# Reading a Binder Interface on a Transcriptional Regulator

The target is a transcriptional regulator; the sequence shown may be one domain of it.

Target sequence: MRPDTAVATTQEPRQNADNGFDTWRALQKATDKKRADILADIVGHPKGMPSVEELEYMNPPLSDDAIRRHLKTLEGVDVVREREFEPGERLRDYPYKFYELTETARDLFDRNGLFPEDAWRRQYRAVEKTARIREIEEMPRPET

Starting binder sequence: QELSEELGELTPELLRAAQEYLEQINELFDQRAERRLRQYQQLIRESDGEEAEELRERIEAIKEDIERYKRRPRDINTLYEDLQRSLARRQ

Here is the predicted structure of the unmutated complex.
Amino acid sequence: MRPDTAVATTQEPRQNADNGFDTWRALQKATDKKRADILADIVGHPKGMPSVEELEYMNPPLSDDAIRRHLKTLEGVDVVREREFEPGERLRDYPYKFYELTETARDLFDRNGLFPEDAWRRQYRAVEKTARIREIEEMPRPET
Amino acid sequence: QELSEELGELTPELLRAAQEYLEQINELFDQRAERRLRQYQQLIRESDGEEAEELRERIEAIKEDIERYKRRPRDINTLYEDLQRSLARRQ
Repeated sequence: MRPDTAVATTQEPRQNADNGFDTWRALQKATDKKRADILADIVGHPKGMPSVEELEYMNPPLSDDAIRRHLKTLEGVDVVREREFEPGERLRDYPYKFYELTETARDLFDRNGLFPEDAWRRQYRAVEKTARIREIEEMPRPET
Repeated sequence: QELSEELGELTPELLRAAQEYLEQINELFDQRAERRLRQYQQLIRESDGEEAEELRERIEAIKEDIERYKRRPRDINTLYEDLQRSLARRQ
């Protein structure tokens, strides 16, 4: 039994992530200009985990539906993943689903100098935001 | 195009696609940074005192980010090796 190390000792989730990742399909889907814009905002977000509402604000030409379709495409190649509050943790009238880079995608980008986090975070921070978008930005993110 | 599937081996087209992707991301960074520079330069014309100074600091930070980004190593060989490893795992 691993009473206090079930989370950290073997890093078994990393081994599972390597088995399914297709770098070529990931790059094929990420070369779309709109999906690259979305990835830039995910990397640049202060918590690395924007909601669709935040992504829509950052990308005015794109509708909510278009952003969701692009996110689904990126999920399909294991570049982003969805995080979701449990029903009892959700706040009425606020987002409860958020999107972050997978560990594999983050490693791929870091190794290759794509989307350097500090540079893109500074650009994201420079965008003027409404009070509501700032509130959402400051919300805690789901732990799982 | 079909850059990755069923191929099983890397080709000149694969290397070219990786190069184009790196260029695309660099171009995106520049476009966003330049948009922000223009926005802040316009706002300074309408600002005074402490607000204008804050905007100047943001402008300088963006210019430094652009220069830092240009100086970053762009090592296509690393991406090429990642792609080779990915294709080998599919076999």

The structures here are computed models, and every statement about better or worse binding comes from computed interface scores, not from experiments.

## Around target W24 and N112

The starting design is the first parent. Binder E13, on helix 1, and D75, in the loop before helix 3, both lack a steady target contact. What does E13F/D75R do?

The pair is predicted to be strongly beneficial, and both mutations carry forward into a new parent. F13 now packs on the target's W24, while the R75 side chain hydrogen-bonds to the backbone of D110 and R111 and packs on N112. A likely reason is that two idle acidic residues become an aromatic contact and a polar one, though the pair doesn't show how much each contributes.

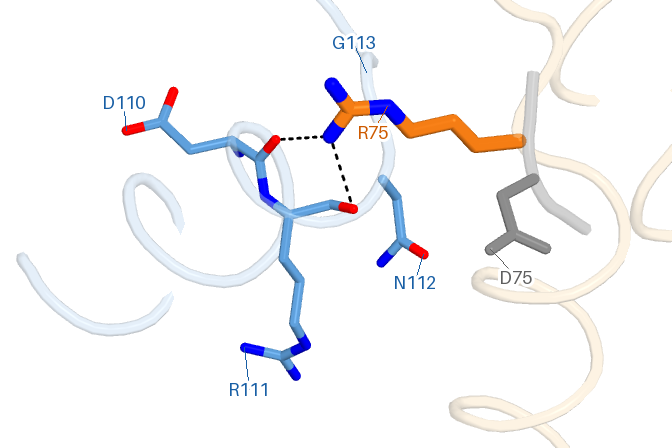
Close-up of D75R with target residues D110, R111, N112 and G113; the old side chain is gray, the new one orange and the target's residues blue. Throughout, dashed lines are the polar contacts of just the one model drawn; the text follows the consensus of the predictions, so the two can differ.

## The acidic pair D37 and D41, and the P116 loop

In the parent, binder R32, midway along helix 1, forms salt bridges with the target's D37 and D41 and packs on W120. R58, on helix 2, forms a salt bridge with E128. How does R32E/R58L fare?

It ranks far worse, so the parent stays. The model no longer places the binder with confidence, which means the new contacts can't be read. The loss probably reflects charge: E32 would bring a negative group toward two aspartates, and L58 can't pair with E128.

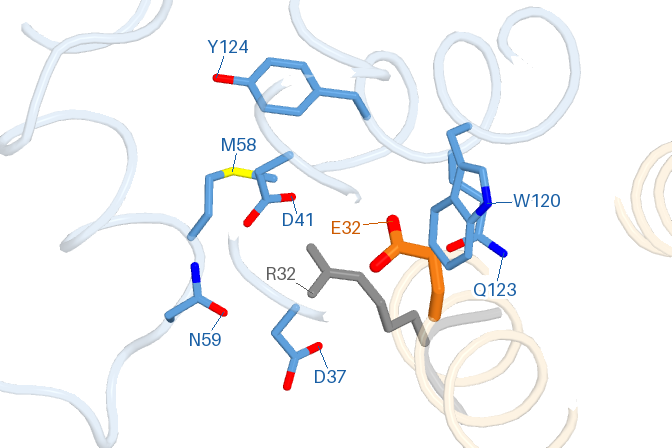
Close-up of R32E, laid onto the earlier design's pose, with target residues D37, D41, M58, N59, W120, Q123 and Y124.

Two neighbors on helix 2 come next. R68 sits near the target's R122, a like charge, and Y69 packs on P116 and A119. Does R68Y/Y69F improve matters?

This candidate is expected to reduce affinity, and the parent is kept. Y68 finds no steady target contact, so removing the like charge brings no visible replacement. F69 still packs on P116 but loses A119, and the unchanged R72 stops packing on P116. Thinner packing around this loop may explain the drop.

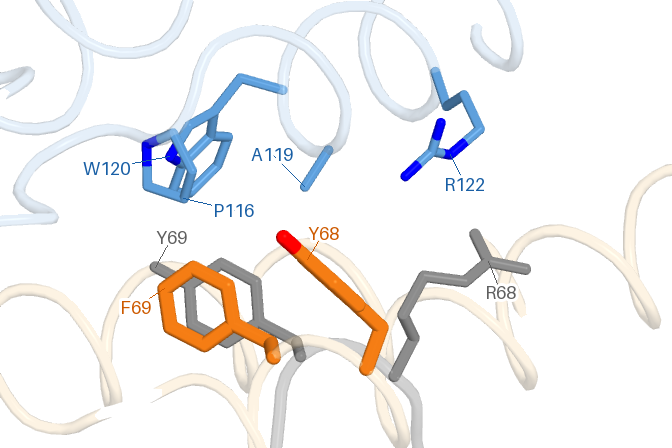
Close-up of Y69F and R68Y with target residues P116, A119, W120 and R122.

What if two side chains change but keep their general character, as in Q31N/R72K? Q31, on helix 1, hydrogen-bonds to the target's K33. R72, in the loop after helix 2, packs on P116 and forms a salt bridge with D118.

The mutations are together predicted to be very harmful, and neither is kept. The shorter N31 loses K33. K72 keeps the charge pairing with D118 but no longer packs on P116, so charge alone may not replace everything arginine does there. The size of the loss still exceeds what these contacts readily explain.

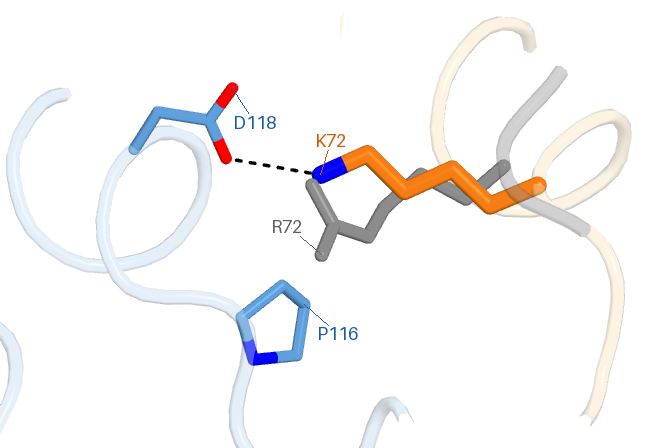
Close-up of R72K with target residues P116 and D118.

## The L27 and T31 face, with W24 nearby

Y21, on helix 1, packs on the target's L27 and T31. L79, on helix 3, packs on N112 and makes a hydrogen bond to it through its own backbone. What follows from trimming both, Y21V/L79V?

The result is a predicted loss, and the parent remains. V21 keeps T31 and reaches L114 but gives up L27; V79 keeps both of its N112 contacts. The smaller side chain at 21 may cover too little of this face, although the pair doesn't isolate it.

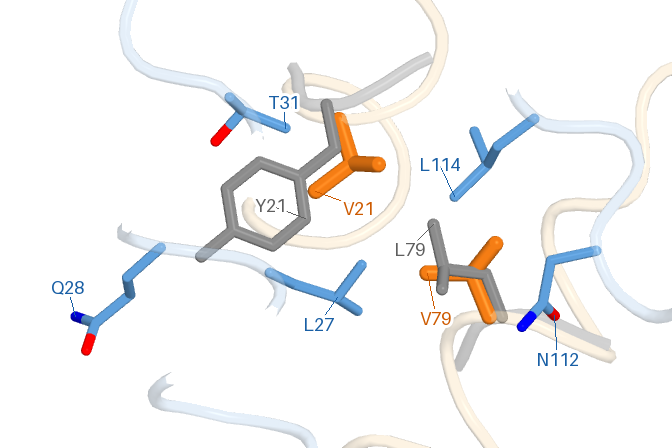
Close-up of Y21V and L79V with target residues L27, Q28, T31, N112 and L114.

Consider F13Y/R75L/L83S. In the parent, F13 packs on the target's W24, L83 on helix 3 packs on W24 and L27, and R75 holds the backbone of D110 and R111.

The triple ranks far worse and is dropped. The binder shifts in the model, and Y13 and S83 have no steady target contact. L75 still packs on N112 but loses the backbone hydrogen bonds. Placing more polar groups at 13 and 83 probably weakens the nonpolar contact with W24; the share due to R75L is unclear.

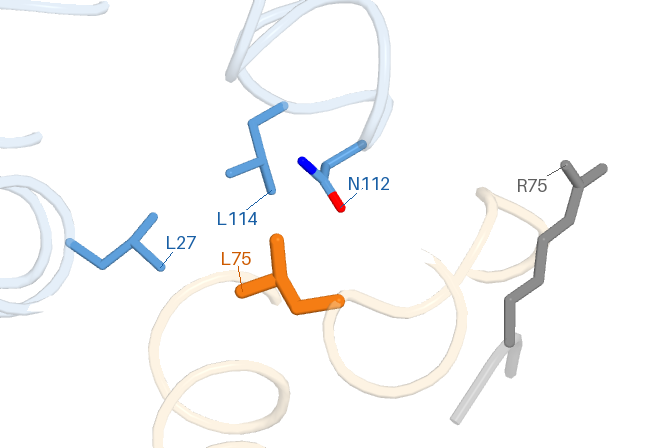
Close-up of R75L, with the old binder laid onto the new pose, and target residues L27, N112 and L114.

Now Y21I/R36Y/I62L. Y21 is the residue facing L27 and T31; R36, farther along helix 1, packs on the target's A126 and V127; I62, on helix 2, has no steady target contact.

This candidate is predicted to be helpful, and all three mutations enter the new parent. I21 holds L27 and T31 and adds L114. Y36 trades A126 for Q123 while keeping V127, and L62 still touches nothing on the target. A nonpolar side chain large enough to span L27 and L114 is a plausible part of the gain, but the three changes aren't separated.

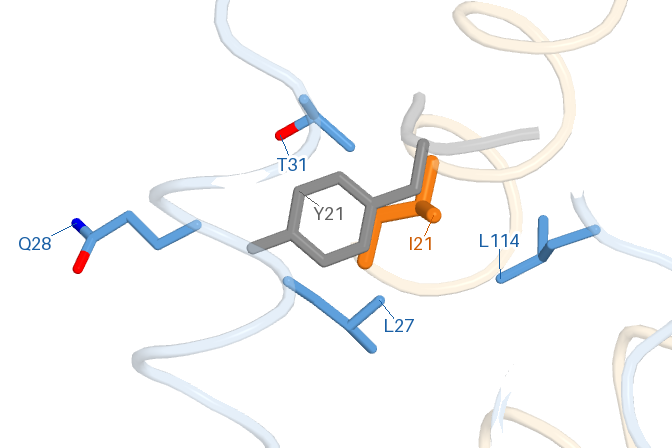
Close-up of Y21I with target residues L27, Q28, T31 and L114.

## Mid-helix charges and the far end of helix 1

R32 now also packs on the target's A40 and hydrogen-bonds to Q123, beside its salt bridges with D37 and D41. R58 only grazes E128. Can neutral side chains serve, as in R32Q/R58F?

The mutations are predicted to be highly deleterious, and the parent is unchanged. Again the model gives no trustworthy placement, so no new contacts can be described. Glutamine is polar but uncharged, and the missing positive charge opposite two aspartates is the likeliest problem.

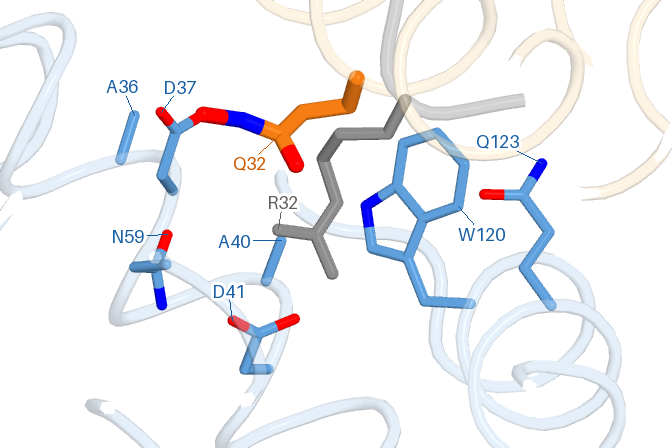
Close-up of R32Q with target residues A36, D37, A40, D41, N59, W120 and Q123.

What does L22F/Y36F/D65G change? L22, on helix 1, packs on the target's L114; Y36 packs on Q123 and V127; D65, on helix 2, forms a salt bridge with R122.

Very little: the set is predicted to be neutral, and the parent stays. F22 keeps L114, and F36 keeps its contacts while adding M58. G65 loses the R122 salt bridge. That loss may be offset by gains elsewhere, or may simply matter little.

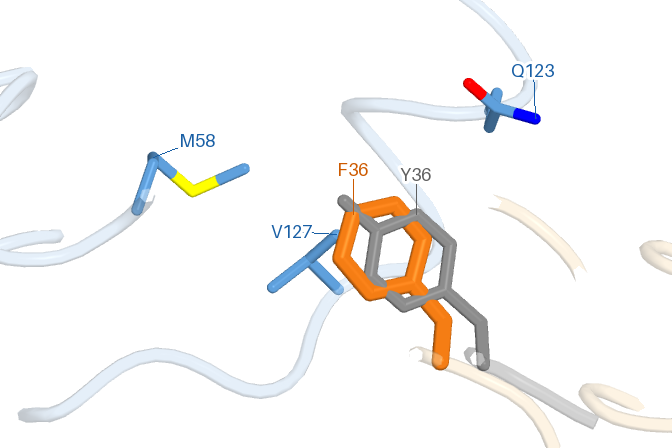
Close-up of Y36F with target residues M58, Q123 and V127.

Suppose an aromatic replaces the central arginine, in R32Y/R58Q/R89Y. R89, on helix 3, hydrogen-bonds to the backbone of the target's F21.

The model predicts a large loss, and none of the three is carried forward. Y32 still packs on A40, W120 and Q123, but both salt bridges are gone. Q58 barely meets A126, Y89 contacts the binder's own A17 rather than F21, and the pose shifts. Packing without positive charge appears insufficient at 32.

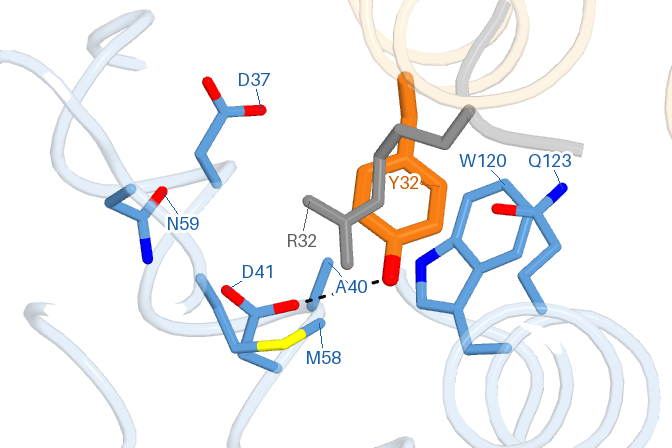
Close-up of R32Y with target residues D37, A40, D41, M58, N59, W120 and Q123.

Y40, near the end of helix 1, packs on the target's A126 and hydrogen-bonds to its backbone. Q19 on helix 1 and N77 on helix 3 have no steady target contact. How much does Q19E/Y40F/N77D matter?

It is predicted to be harmless but no improvement, so the parent continues. F40 keeps the packing and loses the hydrogen bond, while R58 gains one to the same backbone. E19 and D77 still touch nothing steadily. The aromatic ring may be the more useful part of residue 40.

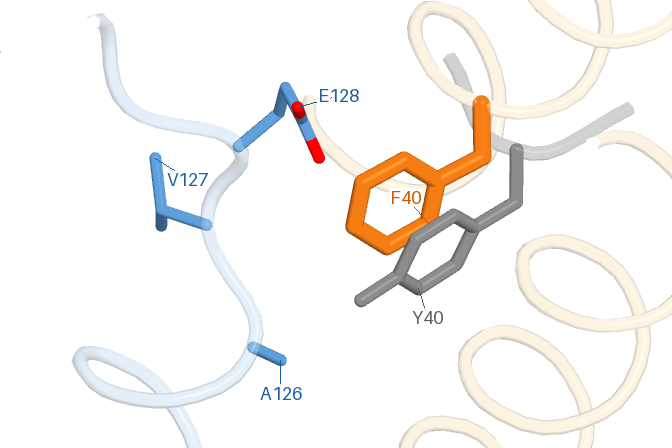
Close-up of Y40F with target residues A126, V127 and E128.

R32Y returns with a different partner in R32Y/S86D. S86, on helix 3, hydrogen-bonds to the backbone of the target's T23 and packs on T23 and W24.

The candidate ranks far worse, leaving the parent in place. Y32 again packs but loses D37 and D41, and the pose shifts once more. D86 adds a hydrogen bond to T23, yet sits near D22, a like charge. Lost charge pairing at 32 remains the simplest reading, with D86 possibly adding to the harm.

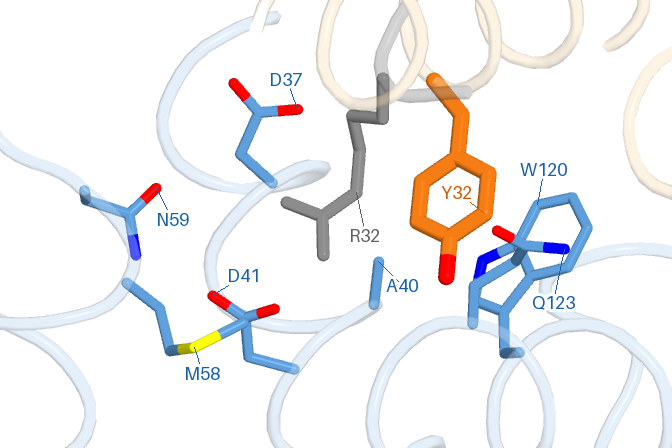
Close-up of R32Y with target residues D37, A40, D41, M58, N59, W120 and Q123.

## The loop before helix 3, and W24 again

What happens with L7G/R75L/L87W? L7 lies in the loop before helix 1, away from the target. R75 hydrogen-bonds to the backbone of R111 and packs on N112, and L87, on helix 3, packs on W24.

The three together are expected to enhance affinity, and all become part of the new parent. W87 keeps the W24 contact with a larger aromatic side chain, a plausible source of the gain. L75 keeps N112 without the hydrogen bond, and G7 makes no steady target contact, so the contacts don't settle which mutation matters most.

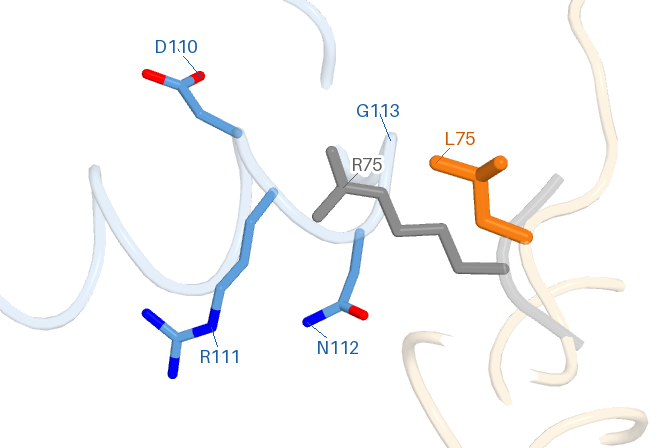
Close-up of R75L with target residues D110, R111, N112 and G113.

Can the same region take F13W/L75P/L79I?

The predicted effect is a large loss, and the parent stands. W13 still packs on the target's W24, P75 touches N112 and G113, and I79 keeps its packing and backbone hydrogen bond to N112. The visible cost is W87, which loses W24. Proline's rigidity in the loop might contribute, but the contacts don't fully explain the drop.

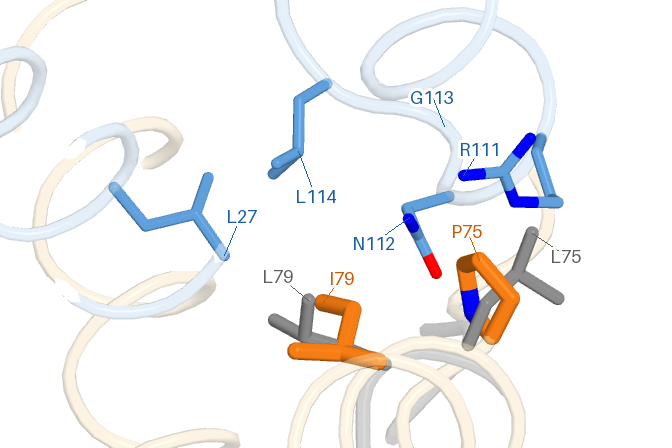
Close-up of L79I and L75P with target residues L27, R111, N112, G113 and L114.

## From L114 to the P116 loop

I25, on helix 1, packs on the target's L114 and F115. R68 lies near R122, and R72 packs on P116 and pairs with D118. What does I25Y/R68W/R72I do?

It is predicted to be strongly deleterious and is set aside. Y25 keeps both contacts and adds a hydrogen bond to the backbone of F115, but W68 and I72 have no steady target contact, and the pose shifts. Losing the charged R72 probably hurts; Y25's bulk may also contribute.

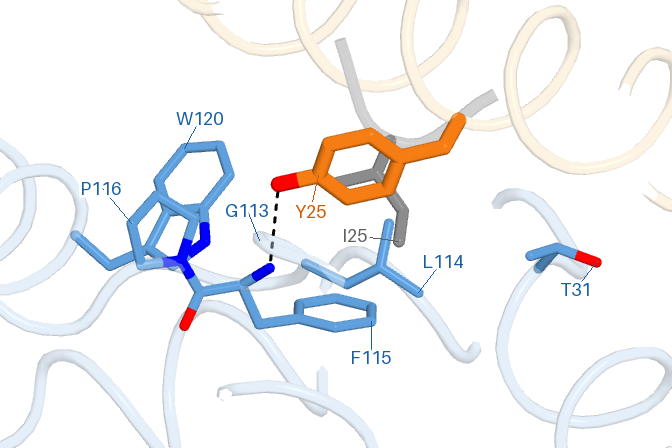
Close-up of I25Y with target residues T31, G113, L114, F115, P116 and W120.

Next, Q24M/R32I/Q91N. Q24, on helix 1, packs on the target's T31 and hydrogen-bonds to its backbone; Q91, at the binder's end, has no steady target contact.

This one ranks far worse, and the parent is retained. M24 keeps the packing but not the hydrogen bond. I32 packs on A36, A40 and W120 but can't pair with D37 or D41, and the pose shifts. N91 remains without a contact. The lost charge at 32 is again the likely main problem.

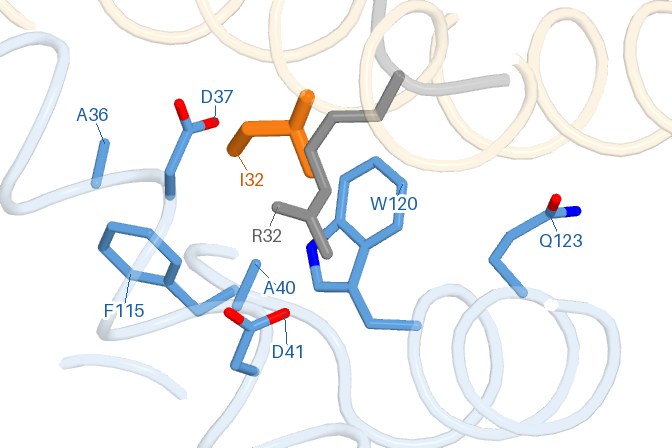
Close-up of R32I with target residues A36, D37, A40, D41, F115, W120 and Q123.

Would larger aromatics help in Y40W/D65Y/R68W?

They are together predicted to be very harmful, so the parent holds. W40 keeps both A126 contacts. Y65 gives up the R122 salt bridge but packs on D118, A119 and R122 and hydrogen-bonds to D118; W68 barely meets A119. Meanwhile R58 loses E128 and R72 loses P116. Crowding by bulky side chains may disturb these neighbors, but that is tentative.

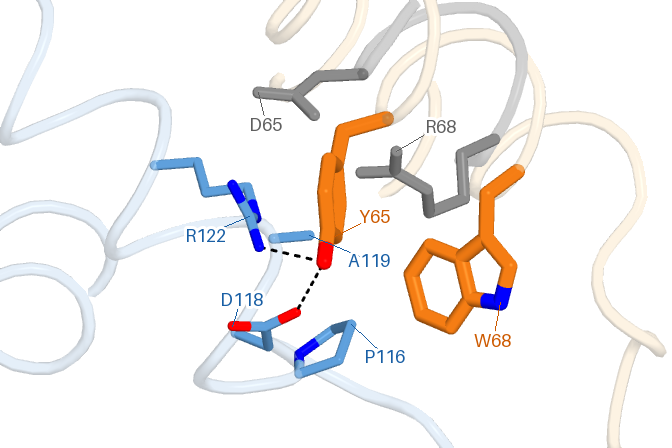
Close-up of D65Y and R68W with target residues P116, D118, A119 and R122.

What about small polar side chains in both loops, R72S/L75N?

The pair is a predicted loss and isn't adopted. S72 has no steady target contact, giving up both P116 and D118, while N75 barely reaches N112. T78 gains hydrogen bonds to the backbone of R111 and to N112, evidently without making up the difference. Serine is probably too short and uncharged to replace arginine at 72.

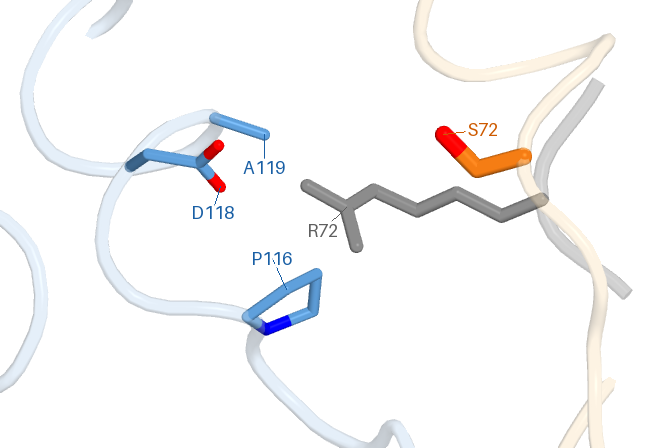
Close-up of R72S with target residues P116, D118 and A119.

Finally, L75R/T78S restores arginine at 75 and trims T78, a helix 3 residue that only grazes R111 and N112.

The candidate ranks about level with the parent, which is kept. R75 regains hydrogen bonds to the backbone of D110 and R111, and S78 hydrogen-bonds to the backbone of R111 and to N112. Extra polar contacts here bring no clear predicted gain, perhaps because they replace L75's nonpolar character.

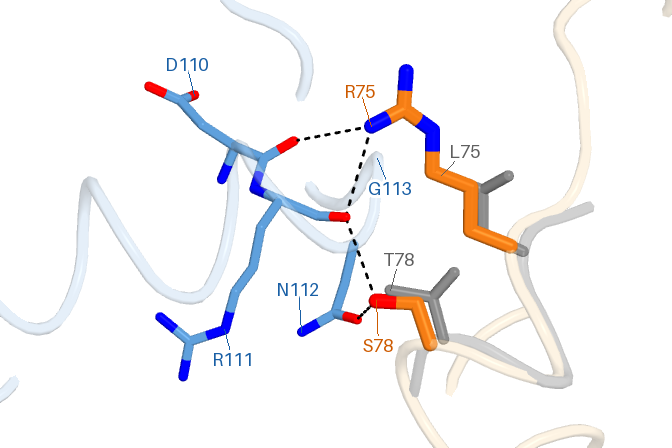
Close-up of L75R and T78S with target residues D110, R111, N112 and G113.

## The best design and what this target wants

The overall best is the parent carrying L7G, E13F, Y21I, R36Y, I62L, D75L and L87W relative to the start. It is predicted to be far better than the starting design.

Best binder sequence: QELSEEGGELTPFLLRAAQEILEQINELFDQRAERYLRQYQQLIRESDGEEAEELRERIEALKEDIERYKRRPRLINTLYEDLQRSWARRQ

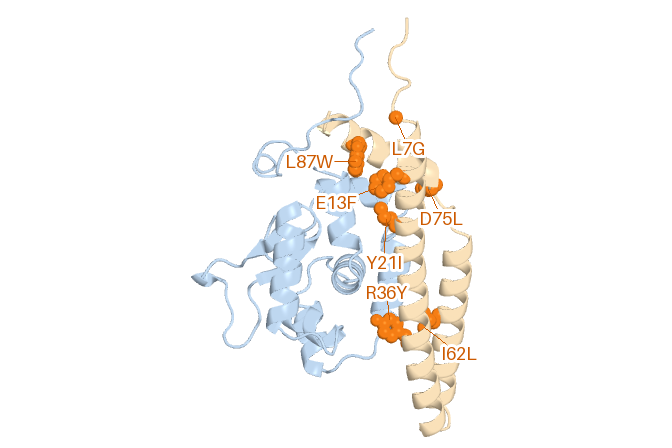
The whole final complex, with the target pale blue, the binder pale orange and the side chains that differ from the start shown as orange spheres.

The predictions most consistently favor arginine at binder position 32, facing the target's D37 and D41. Glutamate, glutamine, tyrosine and isoleucine all accompany large losses there, even with varied partners. Packing on W120 helps describe the site, but doesn't appear to replace the positive charge.

Arginine is also favored at 72, where it can pack on P116 and pair with D118. Lysine, isoleucine and serine all appear in losing combinations, though none was tested alone.

Around W24, the predictions favor nonpolar side chains: phenylalanine at 13, leucine at 83 and tryptophan at 87. Polar replacements at 13 and 83 fail together, and a larger aromatic at 13 isn't automatically better. At 21, isoleucine, which spans L27, T31 and L114, looks preferable to valine, again with other mutations present.

Some positions seem more forgiving. Phenylalanine is tolerated at 22, 36 and 40, and position 75 accepts leucine or arginine; asparagine and proline there belong to losing sets. The D65 salt bridge with R122 may be dispensable, since glycine appears in a neutral combination.

What to avoid, on these predictions, is removing positive charge opposite D37 and D41, weakening the nonpolar contacts with W24, or adding bulk near R122 merely to escape a like charge: replacing R68 with tyrosine or tryptophan never coincides with a gain. Where mutations were made together, these remain leads to test separately.